# Designing a minibinder for ribosylnicotinamide kinase

The target is ribosylnicotinamide kinase from Bacteroidota.

Target sequence: MLKKVVILGPESTGKSTLAEALAKHFDCPWVPEFAREYVAKLTRPYTFDDLEEIARGQIRLEDLTALSTEQLLICDTDLLVLKVWSQHKYGTVSPWIEEQIGKRKYDLYLVTDIDIPWSADPQREYPEPEMRQYFFDWYKKLAAESGVPYRIISGKEKERKALAVQIIQEQLIKIN

Starting binder: QRRRFSPEERREARKAFIRRKLRAKFPNVPDDDLDEFVEEIAEPTNGYDMLKAFLSNPKFRGEALEYLKAAVRQ

Modelled complex:
């Protein structure tokens, strides 16, 4: 049965770097955050309606990538990021996005901590540091409420990878 | 870690899985075209490279465009 691991966390906490490192370690595919591609192609500021399009793109990218693996898929984010983004920026979340969140199934959330400085991201949208704490607490709450096992990933890059590898091996080998 | 496969064995298992999933999704693609595409995407990669592979292949591009309707509408 395919196991899906989602990396959640605020912007600039190294989710994509961790996702790629884990995918390489486990010899499995990984799913980038679709929002980066979508927003990069816009010639205008995104709007509330764009969030549903981003959600559709993320779902399709995840499902397309899942066709290439039977055992493990590493996902740089899921739809929870769009729920947080939509609620924070617009005060509401598309009912369709909420419905899709309820339909998607994952096996583990890894929530990246804000305790390590990451390399600068020139497309970073949200400033620091109180906003990073605000979003981190929100992602923790959503992961805890999801009913899916979750763990906080802290430390420098090598420590984060090693911890995440250990946790994933536990899920794949010793969960049942 | 109950079973430890060689890299070659993992690749063949991955190809068999991909073929089964793609056949279910694209029932009318000829076997030769399906087998060629399965070989192309047998190595694990990221979702953007997967998307690129689908969009570059005429036998699969239509379904990939439907999956990425949001991106196409921009």
């Amino acid at each position: 049965m395919l196991k899906k691991v989602v990396i959640l966390g605020p912007e600039s906490t190294g989710k994509s770097t961790l996702a790629e490192a884990l995918a390489k370690h486990f010899d499995c595919p990984w799913v980038p955050e679709f929002a980066r591609e979508y927003v990069a192609k816009l010639t205008r500021p995104y709007t509330f309606d764009d969030l549903e399009e981003i959600a559709r793109g993320q779902i399709r990218l995840e499902d397309l990538t899942a066709l290439s693996t039977e055992q493990l898929l590493i996902c740089d984010t899921d739809l929870l990021v769009l729920k947080v983004w939509s609620q924070h920026k617009y005060g509401t979340v598309s009912p369709w996005i909420e419905e899709q969140i309820g339909k998607r199934k994952y096996d583990l959330y890894l929530v990246t901590d804000i305790d390590i400085p990451w390399s600068a991201d020139p497309q970073r949208e949200y400033p620091e540091p109180e906003m990073r704490q605000y979003f981190f607490d929100w992602y923790k709450k959503l992961a805890a409420e999801s009913g899916v096992p979750y763990r906080i990933i802290s430390g420098k890059e090598k420590e984060r990878k090693a911890l995440a590898v250990q946790i994933i091996q536990e899920q794949l080998i010793k969960i049942n | 870690q109950r079973r430890r496969f060689s890299p070659e064995e993992r690749r063949e298992a991955r190809k068999a899985f991909i073929r089964r999933k793609l056949r279910a999704k694209f029932p009318n693609v000829p076997d030769d075209d399906l087998d060629e595409f399965v070989e192309e995407i047998a190595e694990p990669t990221n979702g953007y490279d997967m998307l690129k592979a689908f969009l570059s292949n005429p036998k699969f591009r239509g379904e990939a465009l439907e999956y990425l309707k949001a991106a196409v509408r921009q």

All structures and binding effects described here were inferred by computation rather than observed.

## Helix 3 and its neighbors

The first step was R10→N/Y48→M/A70→S. Binder R10 formed a salt bridge with target D27, and A70 grazed the surface around target R56 and R60. Y48 lay against the target's P32, E37 and L61 and hydrogen-bonded to its E33 backbone.

The combination was likely a wash, and the starting binder remained the working design. The pose shifted, and neither N10 nor S70 found a steady partner. M48 still met P32, E37 and L61, suggesting that nonpolar bulk mattered more there than the hydroxyl.

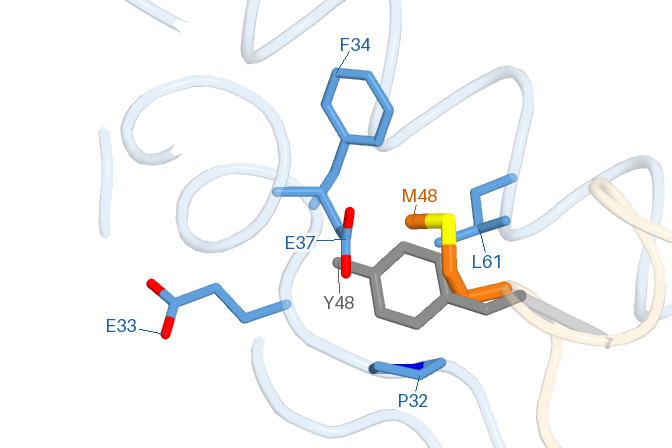
Y48→M beside target P32, E37 and L61, with the old side chain in gray, the new one in orange and target residues in blue. Dashes in these pictures mark polar contacts in a single prediction; only those that persist from model to model count as bonds in the text.

Next came G47→I. This glycine, at the start of helix 3, made a backbone-to-backbone hydrogen bond with target W30.

The mutation likely made a far poorer binder and was dropped. The variant could not be placed reliably on the target. Glycine lets two backbones approach closely, and a branched side chain probably had no room.

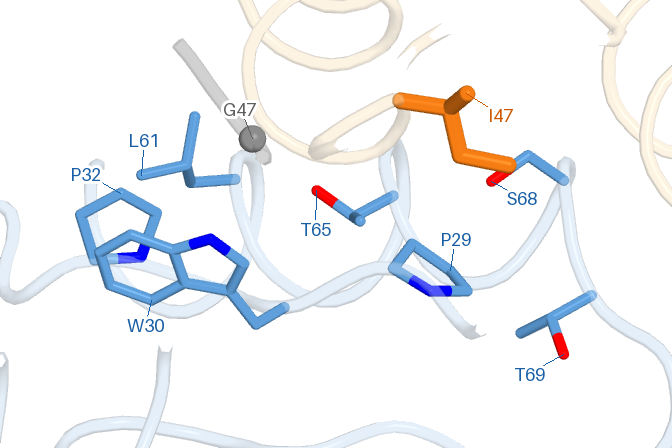
G47→I, laid onto the earlier pose, near target P29, W30, P32 and L61.

The third step was R2→W/T45→R/Y48→F. R2 had no steady partner, T45 bonded backbone to backbone with target W30, and Y48 covered the patch around target P32.

Predicted affinity improved, and the variant became the working design. W2 reached target F26 and I173, while R45 kept the backbone bond. F48 gave up the bond to target E33 but added contact with target F34. Extra hydrophobic contact was a plausible cause, though no single mutation could be credited.

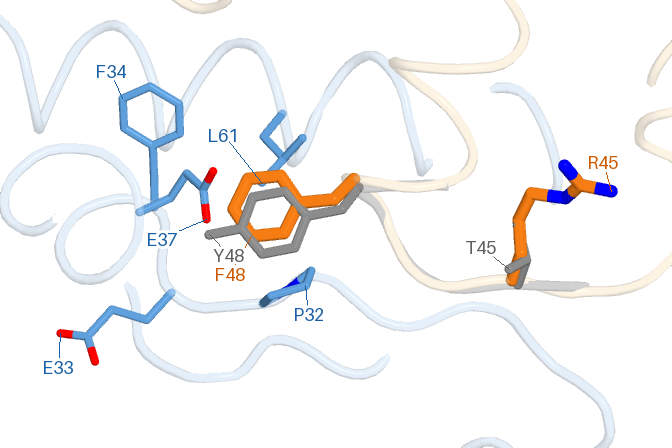
Y48→F and T45→R, with target P32, E33, F34, E37 and L61.

## Helix 1 and the N-terminal tail

In R10→K/R14→K/L68→I, both original arginines had formed salt bridges with target D27, and L68 had rested against target R60.

One would expect this variant to bind much more weakly, and it was set aside. K14 only brushed D27, while K10 and I68 had no lasting contacts. Lysine keeps the charge but lacks arginine's reach and forked hydrogen bonding. Since an R10 replacement had been tolerated earlier, suspicion fell on R14, L68 or the losses combined.

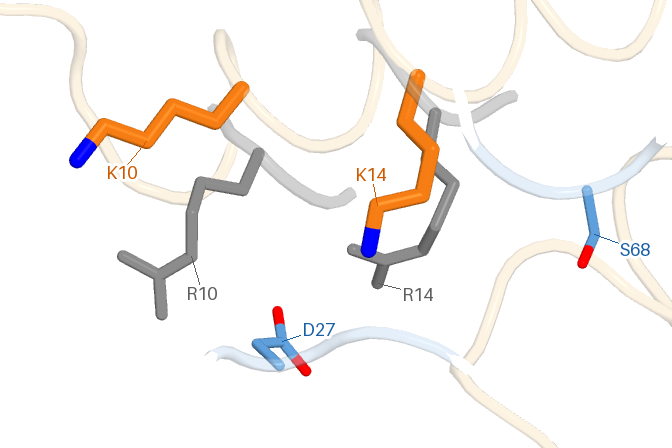
R14→K and R10→K, with target D27 and S68.

The following step, Q1→K, changed a residue that lightly touched target I173.

It left the binder's predicted hold about as it was and was not kept. K1 merely skimmed target N176, as might be expected of a loose chain end.

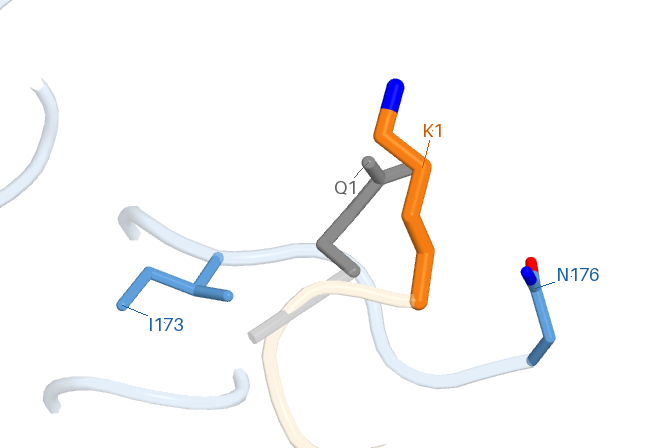
Q1→K near target I173 and N176.

Then came I18→K/F54→L/R73→L. I18 sat against target S68 and F54 against target L64, while R73 lay close to the like charge of target R56.

This was likely a major setback, so the working design stood. K18 and L54 kept the same partners and L73 had none. Elsewhere, binder R20 lost its salt bridge to target E70, and R45 its backbone bond. A charge at position 18 or a smaller side chain at 54 may have disturbed how the helices sat.

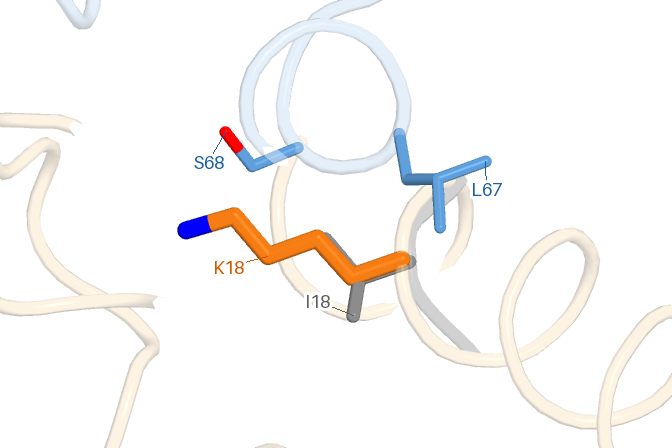
I18→K beside target L67 and S68.

## Helix 1 and the loop before helix 3

R14→Y/I18→V/R45→E altered the residues that met target D27, S68 and the W30 backbone, respectively.

The result was likely a much poorer binder than the working design, and it was discarded. No dependable pose emerged. Tyrosine cannot form a salt bridge, valine offers less surface, and glutamate adds negative charge against an acidic face, so any of them could have contributed.

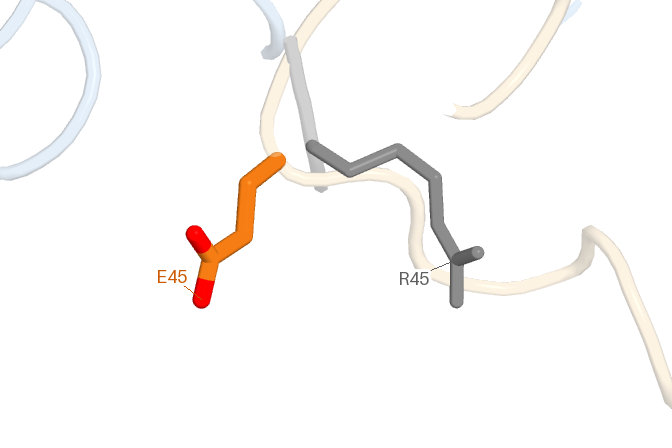
R45→E, with no target residue close enough to be drawn.

The next step was F17→K/N46→Q/Y67→W. F17 spread across target S68, T69 and E70, N46 nestled against target W30 and P32, and Y67 just reached target R60 and D63.

Predicted affinity fell sharply, and the mutations were not adopted. K17 retained only E70, Q46 kept its partners, and W67 met target D63, L64 and L67. The binder shifted and its R10 lost the bridge to target D27, so the larger ring's contacts may have come with a worse overall fit.

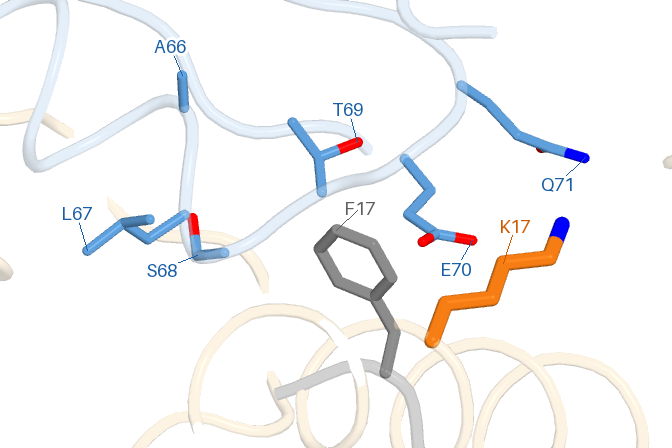
F17→K beside the target stretch from A66 to Q71.

R10→K/R14→A/N46→Y replaced both arginines paired with target D27, along with the asparagine lying against target W30 and P32.

One would expect far weaker binding from this variant, which was also left behind. Its placement was uncertain. Alanine could not supply the salt bridge, and tyrosine may have crowded the loop.

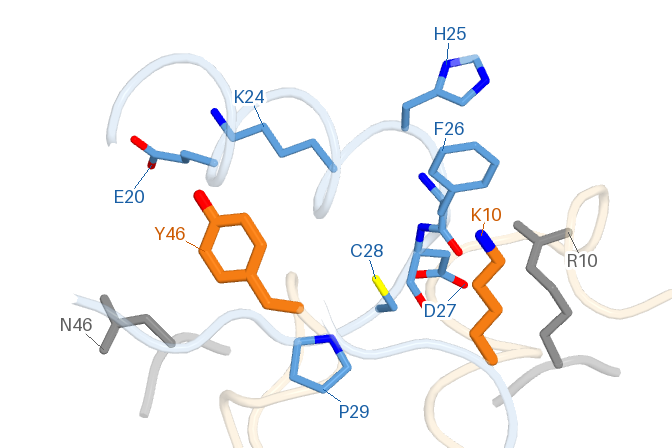
N46→Y and R10→K, laid onto the earlier pose, near target residues H25 to P29.

## The tail and the rim near target F26 and E70

The next mutation was R3→L, at a tail position with no steady target contact.

It left the predicted hold tighter and joined the working design. L3 settled against target F26, while binder W2 traded its contact with target I173 for a hydrogen bond to the F26 backbone. This mutation came alone, so the gain was its own, probably because leucine suited the aromatic surface and helped seat the tail.

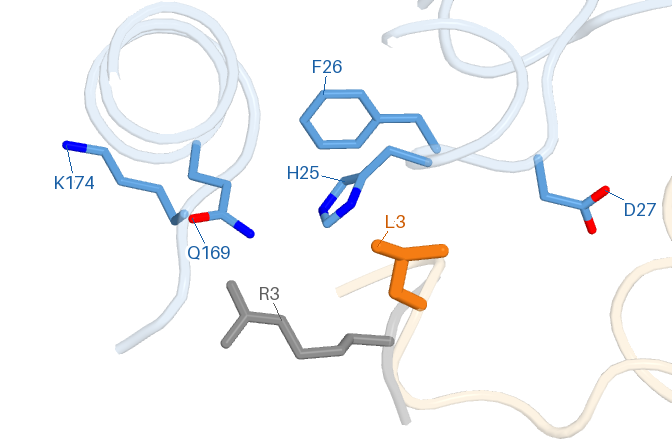
R3→L near target H25, F26 and D27.

In F17→Q/A71→K/Q74→H, the phenylalanine had covered target L67 through E70, while A71 and Q74 had no regular partners.

The step was likely neutral and was not carried forward. In a shifted pose, Q17 touched target E70 and hydrogen-bonded to target Q71. K71 formed a salt bridge with target D63, and H74 made backbone hydrogen bonds with target W96 and Q100. These polar gains may have offset the lost ring.

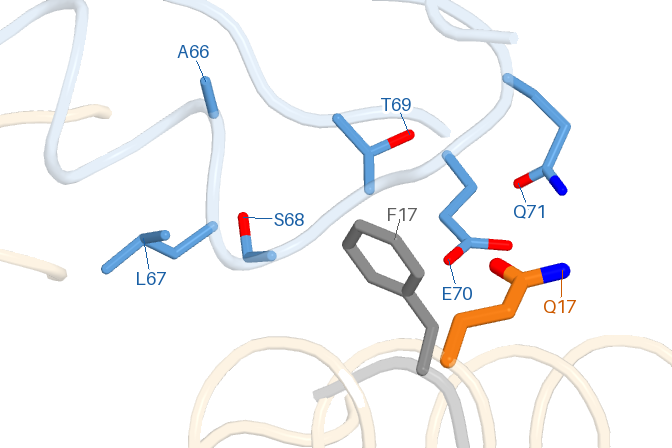
F17→Q beside target residues A66 to Q71.

R4→M/F17→S/Y67→D followed. R4 grazed target N176, F17 covered the same rim as before, and Y67 leaned on target R60.

This was likely a poorer binder, so the working design stayed. S17 hydrogen-bonded to target E70, but M4 and D67 made no steady contact. Giving up both aromatic rings probably cost more than the new bonding returned.

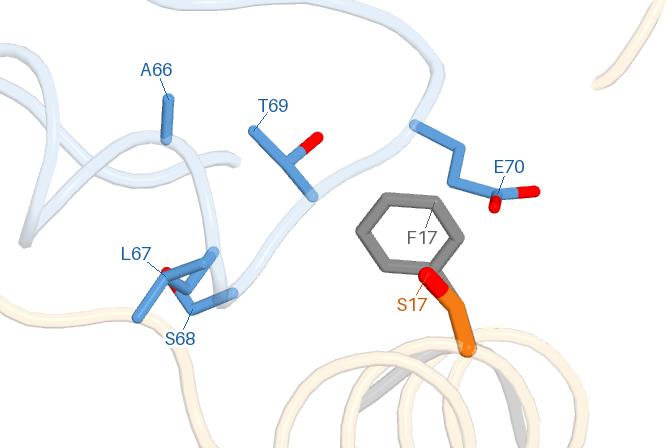
F17→S beside target residues A66 to E70.

## Around target L67, P29 and D63

The next step was K21→L/P44→Y/N46→R. K21 lay along target L67, P44 fitted against target D27, C28 and P29, and N46 met target W30 and P32.

Predicted affinity was greatly reduced, and the variant was dropped. L21 and R46 kept their partners, but Y44 lost them, the pose moved, and binder R14 no longer bridged to target D27. Proline's compact, rigid ring may have held the loop in register.

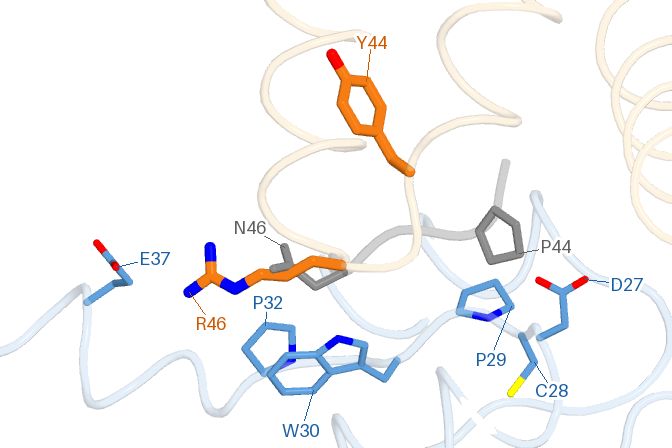
N46→R and P44→Y near target D27, P29, W30 and P32.

Then came A13→R/K25→N/K69→E. Of the original residues, only K25 had a steady contact, with target L67.

One would expect this variant to bind more tightly, and it became the working design. E69 formed a salt bridge with target R60, R13 had no partner, and N25 only brushed L67. Binder F26 now reached target L67, and binder Y67 bonded to the target's D63 backbone, although R45 lost its bond to target W30. The charge reversal near R60 was an appealing explanation, but it was never tested alone.

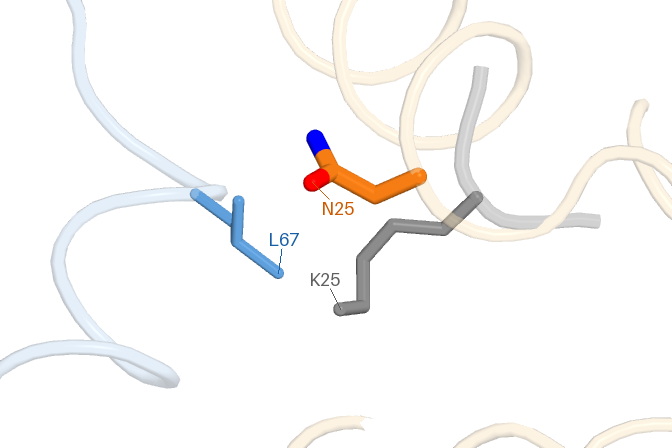
K25→N beside target L67.

A71→S changed an alanine that by now rested against target D63.

It left the predicted hold essentially unchanged and was not kept. S71 maintained the contact and added a hydrogen bond to D63, perhaps worth little because both groups could bond to water instead.

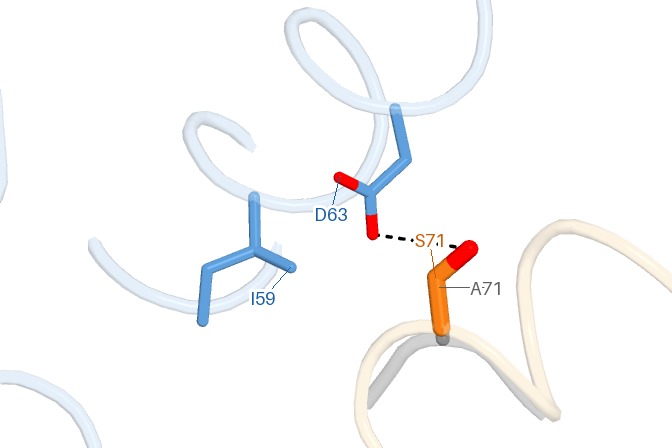
A71→S near target I59 and D63.

## What this target wants from a binder

The best design carried R2→W/R3→L/A13→R/K25→N/T45→R/Y48→F/K69→E. It was predicted to bind far better than the starting design, with a confidently modelled interface.

Final binder: QWLRFSPEERRERRKAFIRRKLRANFPNVPDDDLDEFVEEIAEPRNGFDMLKAFLSNPKFRGEALEYLEAAVRQ

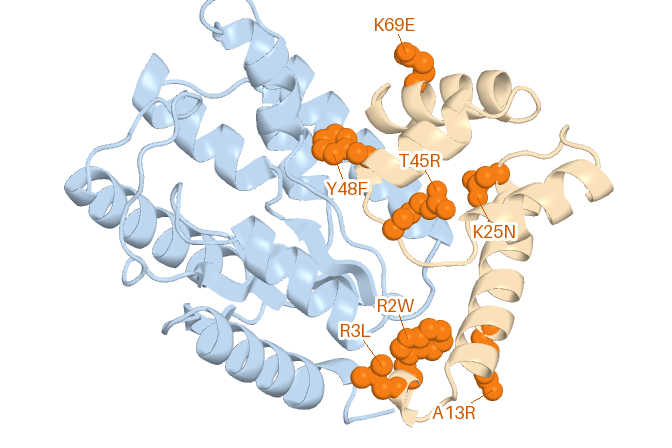
The final complex, with the target in pale blue, the binder in pale orange and side chains that differ from the start as orange spheres.

The predictions favor a hydrophobic center. Binder F48 covers target P32, F34 and L61, while M50, L51, F54, Y67 and L68 gather around target L64. Beside them, glycine at binder position 47 allows backbone pairing with target W30. In the tail, leucine at position 3 suits target F26, with W2 alongside.

Around the edge, the predictions favor complementary charges: binder R10 and R14 for target D27, R20 for target E70, and E69 for target R60. Binder F17 and I18 supply nonpolar surface near target S68. Positions 10 and 17 could be replaced in some combinations, and changes at 1 and 71 made little predicted difference.

The clearest thing to avoid is a bulky side chain at binder position 47. The predictions also disfavor replacing R14 or I18, or enlarging P44 or N46, though those mutations were only tried alongside others. Extra hydrogen bonds at the rim brought no dependable predicted gain.